# Designing an antibody Fv against an EthD domain-containing protein

Target, an EthD domain-containing protein: MIKFAYMINRIDGISYDEFVDYHRQRHAPLFTSIPEARQYVRKYAVSHPVPAPGYPVPAFDGMTEIWFDSWEDINNFFSSANYKELVQPDERTFVDHDSVAVMVTEEKVIIS

Starting Fv, with heavy (VH) and light (VL) variable domains: VH: QVQLVQSGAEVKKPGASVKVSCKASGYNILFLMISWVRQAPGQGLEWMGVIYVMGDTAYAQKLQGRVTMTTDTSTSTAYMELRSLRSDDTAVYYCARLQNYYMDVWGQGTTVTVSS VL: DIQMTQSPSSLSASVGDRVTITCRASEDVSNKFSWYQQKPGKAPKLLIYAASNLHTGVPSRFSGSGSGTDFTLTISSLQPEDFATYYCQQNRRGTTFGQGTKLEIK

Predicted complex (target, then binder):
């Protein structure tokens, strides 16, 4: 199982709280609603920074983690018609694409 | 580290199309953001557009309808196609990795000459 | 589109001089602003990002300052290898470059 990690910042003109609310209440339900999510996605999590006194200001406003069985499934999901036609346009409404960072990992659980 | 290697120089006639390639090494092209910038002889830099992670695009308004930016993940290559070429499209065409708003890795450039 | 206007369009200076180049945006770009160096026949090279941060490997004689609409690139002690054209860029709304500043070494 491999993980797609997607680090994001909000667009200009919305607050952090508006971004978090939209991500959790609007975008995440849309993401899970497409047939390809059921077909390819094994786990899906959204994370947002919390106050961390004494730590640096976060470089990102949020993180999305998506688990897949294979590299082929990642490619098939993100090239699918419903992702491109429904999910990707919705990302434009709240995600600043110019600052996105992506990582694909194999997760080794050390403490469970 | 990411390296970007572009296709060779091209000579085209007005009305033709050109497709410039940009091969990425050290990273999967699907997860790179590639911006395209051109520079006419003796002129400054002109942004043409960008292809974002997972393939979404944005183009400079003056080029809308004439430009298409794509990727091929099997070859780790980004493409910029400019159609209906005119003599003022003569330029060096650069691809660059967009990282956190900025273009931090650049291809070597591709000279495209449009002449009759 | 946000217009980026650089000053001067060209200048000559001697090795060791302090050089400043300015860039004005037609509207507020916050700190979504960068400086590039381009030598003849070469691709541009990122110098400064987020208005004031040195990109990795850039000599400490380069510095950037400003926010909003007015930005400055400074070279504290000019070296022979600094002969180049310098471009500013905004990326708050779309992407636009300044027209360039050609720096000639006397």
């Amino acid at each position: 199982m491999i993980k797609f990690a997607y680090m994001i910042n909000r667009i200009d003109g919305i607050s952090y709280d508006e971004f978090v609310d939209y991500h959790r209440q609007r975008h995440a339900p849309l993401f899970t609603s497409i047939p390809e999510a059921r077909q390819y996605v094994r786990k899906y999590a959204v994370s947002h920074p919390v106050p961390a006194p004494g730590y640096p200001v976060p470089a990102f406003d949020g993180m999305t983690e998506i688990w897949f069985d294979s590299w082929e499934d990642i490619n098939n999901f993100f090239s699918s018609a419903n992702y491109k036609e429904l999910v990707q346009p919705d990302e434009r409404t709240f995600v600043d694409h110019d600052s996105v960072a992506v990582m694909v990992t194999e997760e080794k659980v050390i403490i469970s | 580290q990411v390296q970007l290697v572009q296709s060779g120089a091209e000579v085209k006639k007005p009305g033709a199309s050109v497709k410039v390639s940009c091969k990425a090494s050290g990273y999967n092209i699907l997860f790179l953001m590639i911006s395209w910038v051109r520079q006419a002889p003796g002129q400054g830099l002109e942004w043409m557009g960008v292809i974002y992670v997972m393939g979404d695009t944005a183009y400079a308004q003056k080029l809308q309808g004439r430009v298409t930016m794509t990727t091929d993940t099997s070859t780790s290559t980004a493409y910029m196609e400019l159609r209906s070429l005119r003599s003022d499209d003569t330029a060096v065409y650069y691809c660059a990795r967009l990282q956190n708003y900025y273009m931090d890795v650049w291809g070597q450039g591709t000279t495209v000459t449009v002449s009759s | 589109d946000i217009q980026m206007t650089q000053s001067p369009s060209s200048l000559s200076a001697s090795v060791g001089d302090r050089v400043t180049i300015t860039c004005r945006a037609s509207e507020d770009v916050s700190n979504k602003f960068s400086w590039y160096q381009q030598k003849p026949g070469k691709a541009p090279k990122l110098l400064i990002y987020a208005a004031s941060n040195l990109h990795t490997g850039v000599p400490s004689r380069f510095s950037g300052s400003g926010s909003g609409t007015d930005f400055t690139l400074t070279i504290s002690s000019l070296q022979p290898e600094d002969f180049a054209t310098y471009y500013c860029q905004q990326n708050r709304r779309g992407t636009t470059f300044g027209q360039g500043t050609k720096l000639e070494i006397k």

The site combined a hydrophobic surface with a polar loop. Target strands supplied F4, Y6, V100, V102 and V104, helices supplied W71, F78, Y83, Q88 and R92, and the loop ran from D96 to S99, with D12 on a separate loop. In the starting design, CDR-H1 and CDR-H2 covered the hydrophobic surface, CDR-H2 and CDR-H3 met the polar loop, and CDR-L3 reached D12.

All structures and binding changes described here were computed, and none was measured. Numbering is sequential along each chain. Binder residues carry the prefix VH or VL, and unprefixed residues belong to the target.

## CDR-H1 and the loop around D98

The first variant combined VH N28I and VL N91V, and its predicted bond with the target was about as strong as that of the starting design. VH I28, in CDR-H1, lay against W71 just as the asparagine had. VL N91, in CDR-L3, had only grazed D98, and valine made no lasting contact. Added hydrophobicity at these positions brought no evident benefit, and neither mutation was kept.

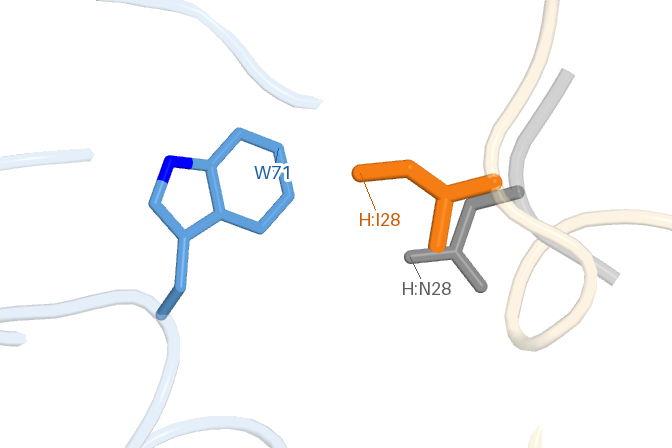
VH N28I beside target W71, with the old side chain in gray, the new one in orange and target residues in blue. The close-ups each come from a single predicted structure, whose polar contacts are dashed; a bond that most other predictions lack is treated as absent in the text.

The sequence containing VH L98K was predicted to bind the target much more tightly. Leucine at this CDR-H3 position had rested against D98 with nothing to offer its carboxylate. Lysine preserved the packing and added a salt bridge, which probably outweighed the loss of a backbone hydrogen bond between VH Y101 and D98. This variant became the best design so far.

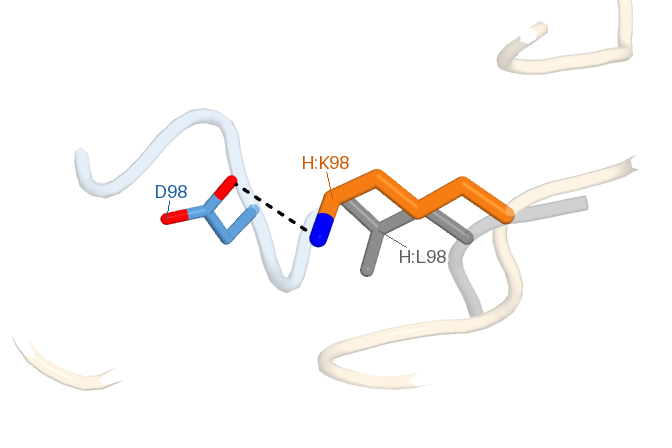
VH L98K and target D98.

For VH L30F with VH Y52R, the computed result was a gain in binding. In CDR-H1, leucine had only brushed W71, I74 and N75, whereas phenylalanine settled against F4, W71, I74 and V104. In CDR-H2, arginine retained the tyrosine's contact with H97 and replaced its hydrogen bond to D98 with a salt bridge.

Nearby, VH M33 came against D98, VH D56 gained a hydrogen bond to H97, and VL K32 paired with D12, while VH Y101 stopped packing on S99. Fuller hydrophobic packing and better charge pairing were both plausible causes, but their shares could not be separated. Both mutations were carried forward.

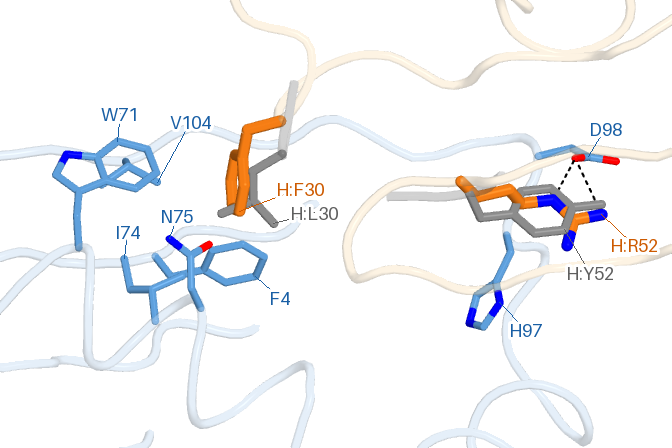
VH L30F and VH Y52R with target F4, W71, I74, N75, H97, D98 and V104.

With VH F30N, VH K98L and VH Y101R, the predicted affinity declined sharply. The small, polar VH N30 kept only a marginal contact with W71, and VH L98 scarcely reached D98. VH R101, in CDR-H3, formed salt bridges with D96 and D98, where tyrosine had packed on both and hydrogen-bonded to D96. These new charge pairs did not rescue the combination, which was discarded.

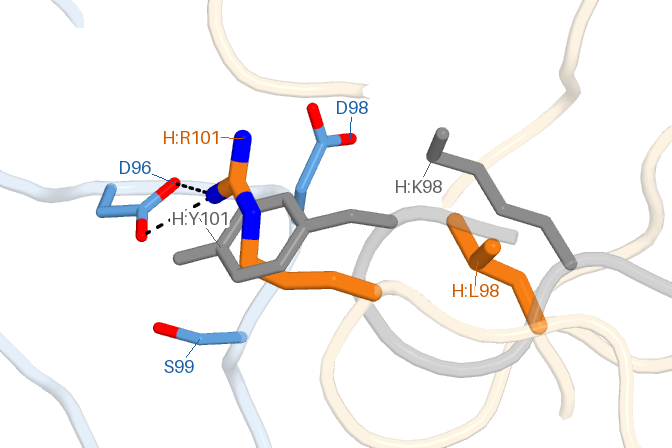
VH Y101R and VH K98L with target D96, D98 and S99.

## The W71 patch and the polar rim

The form carrying VH F30M and VH D56S was predicted to perform far worse than the best design so far. Methionine still touched W71 and I74 but lost F4 and V104, suggesting that a flexible chain covered this patch less well than a ring. Serine, in CDR-H2, kept the contacts with Q88 and H97 but lacked the charge for a salt bridge with target R92. Either loss could have contributed, and the variant was dropped.

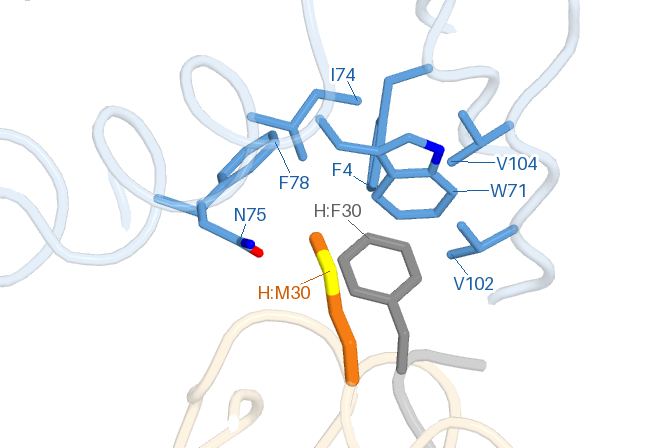
VH F30M among target F4, W71, I74, N75, F78, V102 and V104.

In the variant with VH F30R and VH Y101F, the modelled association was much weaker than in the best design so far. The complex could not be placed reliably, so no new contacts could be read. On chemical grounds, arginine brought a charge to a hydrophobic patch, and phenylalanine lacked the hydroxyl with which tyrosine could bond to D96. Neither was retained.

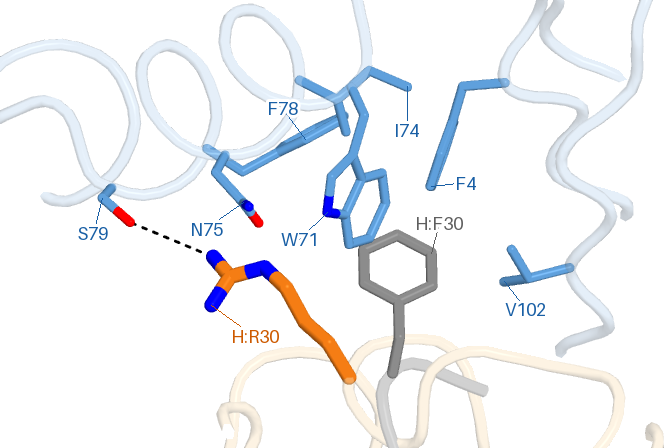
VH F30R with target F4, W71, I74, N75, F78, S79 and V102.

The sequence containing VH Y101K alone was expected to bind far more loosely. Lysine formed a salt bridge with D98 but gave up the tyrosine's packing and hydrogen bond at D96. The pairing of VL K32 with D12 and a hydrogen bond from VL N91 to D98 also disappeared. As with arginine earlier, a positive charge here did not ensure a better result. The tyrosine's shape and hydrogen bonding apparently suited the loop better, and it stayed.

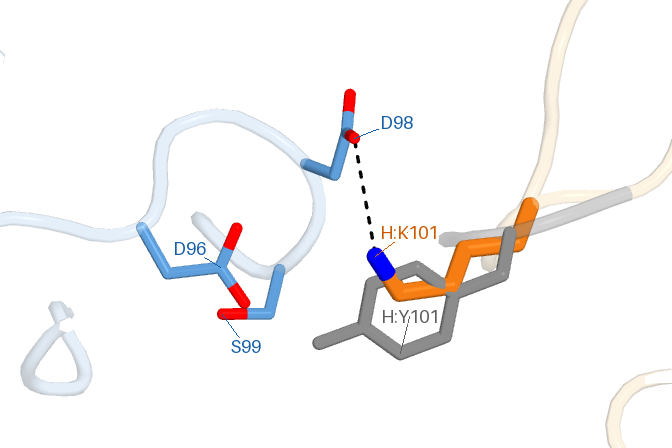
VH Y101K beside target D96, D98 and S99.

The prediction for VH F30I, VH D56N and VH N100Y together was a large loss of binding. Isoleucine reached only W71. Asparagine, though close to aspartate in shape, kept the Q88 and H97 contacts without the salt bridge to target R92. In CDR-H3, VH Y100 leaned on S99, which the original asparagine had hardly touched. That addition seemingly could not offset the other changes, and all were set aside.

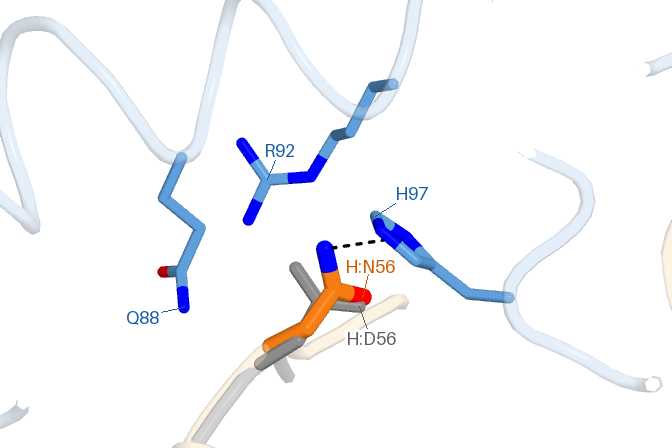
VH D56N with target Q88, R92 and H97.

## CDR-H2, CDR-H3 and the VL contact with D12

For the variant with VH D56L and VL R92K, the computed affinity fell. Leucine packed against Q88, H97 and target R92 but could form neither the salt bridge nor the hydrogen bond that aspartate had made. In CDR-L3, lysine conserved the positive charge yet barely reached D12, which the longer arginine had engaged in a salt bridge. Polar contacts were thus lost on both chains, and the variant was not kept.

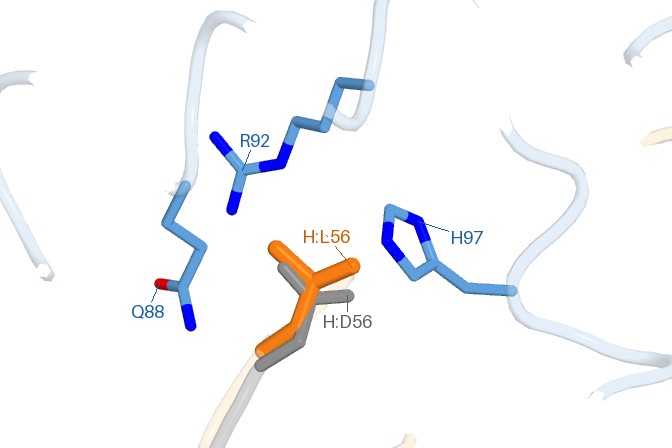
VH D56L with target Q88, R92 and H97.

The form with VH G55N and VL R92F was predicted to perform roughly on a par with the best design so far. VH G55, in CDR-H2, had skimmed Q88, and asparagine added only glancing contacts with F78 and S79. Phenylalanine gave up the salt bridge to D12. Unless VH N55 compensated, that bridge contributed little, which pointed toward VH D56L as the likelier cause of the preceding decline. The best design so far was unchanged.

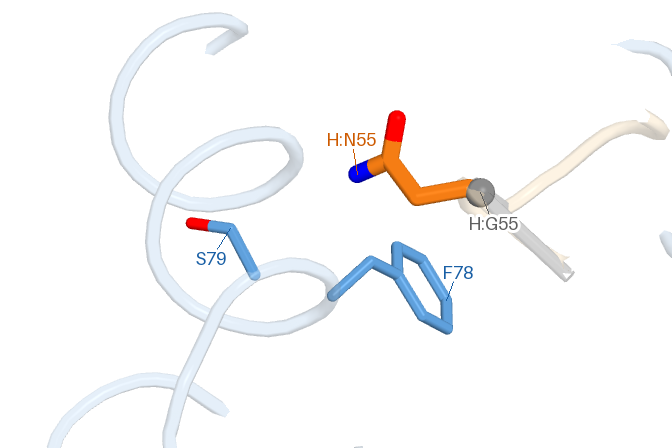
VH G55N near target F78 and S79.

With VH M33N, VH G55T and VH N100H, the predicted bond with the target was far weaker. Methionine in CDR-H1 had packed against D98, but the shorter asparagine held no stable contact, and VH K98 lost its packing on D98 as well. Threonine only skirted F78, S79, K84 and Q88, while histidine rested on S99. Loosened packing around D98 was a possible explanation, although no single mutation could be blamed. None was adopted.

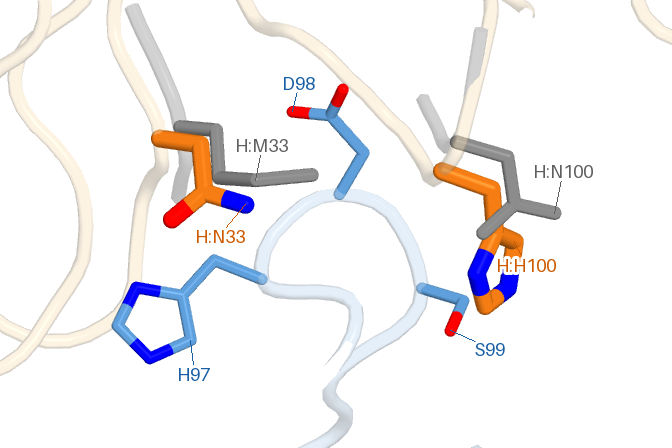
VH N100H and VH M33N with target H97, D98 and S99.

The sequence containing only VH K98M was predicted to bind much less tightly. Methionine resembles lysine in length and flexibility, and it still packed on D98, but it carries no charge. Together with the earlier leucine-to-lysine result, this argued that packing alone was insufficient and that the position needed a positive charge facing D98. Lysine was retained.

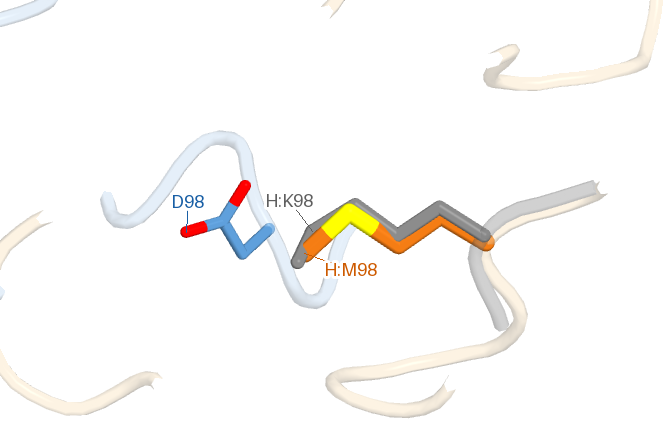
VH K98M and target D98.

## The hydrophobic face and the tip of CDR-H2

The computed result for VH F30L with VL R92H was a loss of binding. Leucine touched W71 but no longer F4, I74 or V104, and histidine exchanged the salt bridge with D12 for a hydrogen bond. Because an earlier variant had tolerated losing that bridge, removal of the VH F30 ring was the more probable cause. The variant was dropped.

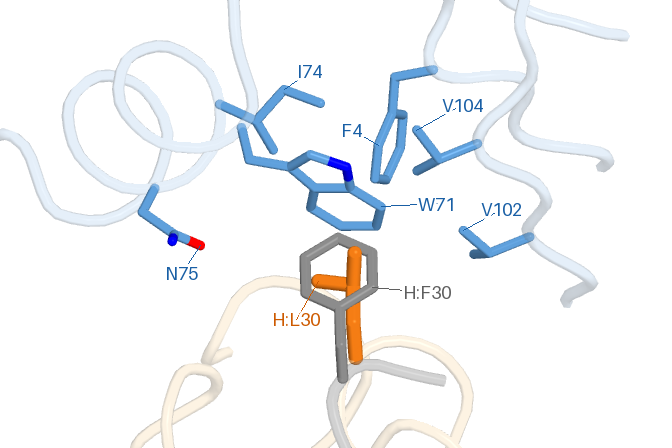
VH F30L with target F4, W71, I74, N75, V102 and V104.

With VH F31L and VH V53I, the predicted affinity declined. Leucine in CDR-H1 kept W71 and V102 but lost the phenylalanine's contacts with M103 and V104. Isoleucine in CDR-H2 met V102 just as valine had. Elsewhere, VH T73 gained a hydrogen bond to N75 and VH M33 left D98. Reduced coverage of the strand may have explained the result, and neither mutation was kept.

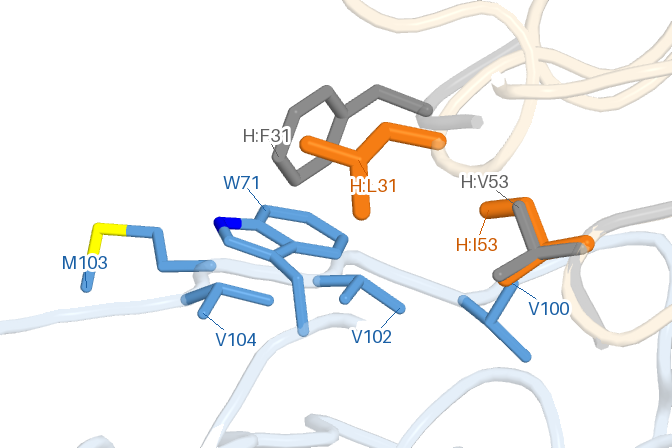
VH F31L and VH V53I with target W71, V100, V102, M103 and V104.

The form carrying VH F31Y, VH M54L and VH N100D was predicted to outperform the best design so far. Tyrosine packed on V102 and M103 but no longer on W71 or V104. Leucine in CDR-H2 reproduced the methionine's packing on F4, Y6 and F78 and its backbone hydrogen bond to Q88. Aspartate, like asparagine, stayed at the fringe of D98 and S99. The contacts did not explain the gain, and all three mutations were carried forward together.

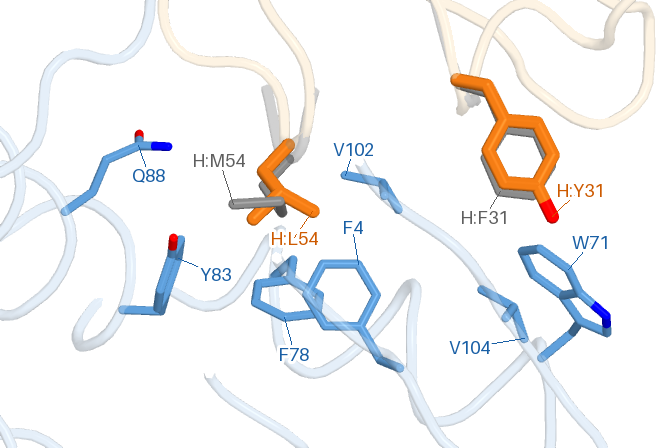
VH M54L and VH F31Y with target F4, W71, F78, Y83, Q88, V102 and V104.

In the VH G55F variant, the modelled bond with the target was far weaker than in the best design so far. Glycine had made only slight contact with K84 and Q88, and with phenylalanine no dependable arrangement of the complex emerged. Since a variant with asparagine here had held steady, the bulk of the ring, more than the loss of glycine itself, may have disturbed the loop's fit. Glycine stayed.

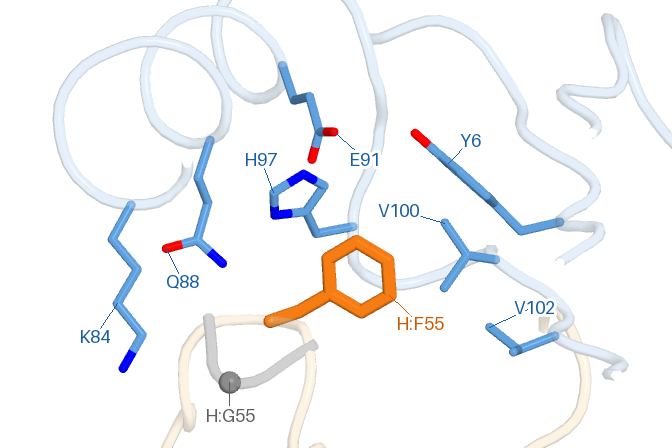
VH G55F with target Y6, K84, Q88, E91, H97, V100 and V102.

## What the target wants from a binder

The best design overall carried VH L30F, F31Y, Y52R, M54L, L98K and N100D, with VL unchanged. Its interface was modelled with confidence, and its predicted binding was far stronger than that of the starting design.

Final sequence: VH: QVQLVQSGAEVKKPGASVKVSCKASGYNIFYLMISWVRQAPGQGLEWMGVIRVLGDTAYAQKLQGRVTMTTDTSTSTAYMELRSLRSDDTAVYYCARKQDYYMDVWGQGTTVTVSS VL: DIQMTQSPSSLSASVGDRVTITCRASEDVSNKFSWYQQKPGKAPKLLIYAASNLHTGVPSRFSGSGSGTDFTLTISSLQPEDFATYYCQQNRRGTTFGQGTKLEIK

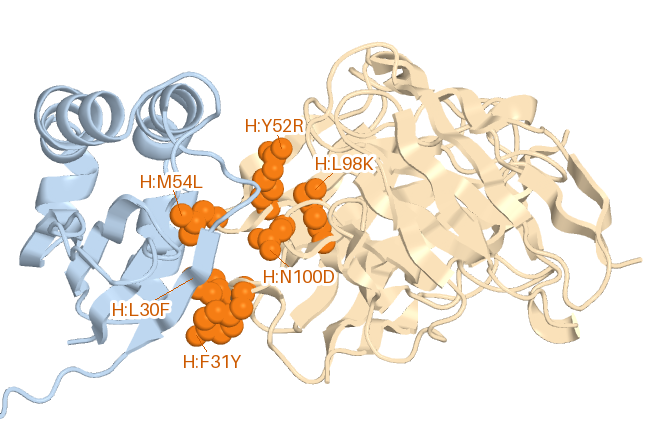
The whole final complex, with the target in pale blue, the binder in pale orange and side chains that differ from the start as orange spheres.

The predictions favored a binder that covered the hydrophobic face while matching the charges beside it. The clearest preferences, each isolated by a single mutation, were lysine at VH 98, facing D98, and tyrosine at VH 101, hydrogen-bonded to D96. Support from combined mutations extended to VH R52 and VH M33 at D98, and to an acidic VH D56 between target R92 and H97.

On the hydrophobic face, the predictions favored phenylalanine at VH 30 against F4, W71, I74 and V104, although every replacement was tested alongside other changes. They also supported an aromatic ring at VH 31 over V102 and M103, valine at VH 53 beside V102, and a nonpolar side chain such as leucine at VH 54 against F4, Y6 and F78. The salt bridge from VL R92 to D12 appeared less important.

The changes to avoid, on these predictions, were an uncharged side chain at VH 98 or VH 56, a basic one in place of VH Y101, a nonaromatic one at VH 30, and a bulky ring at VH 55.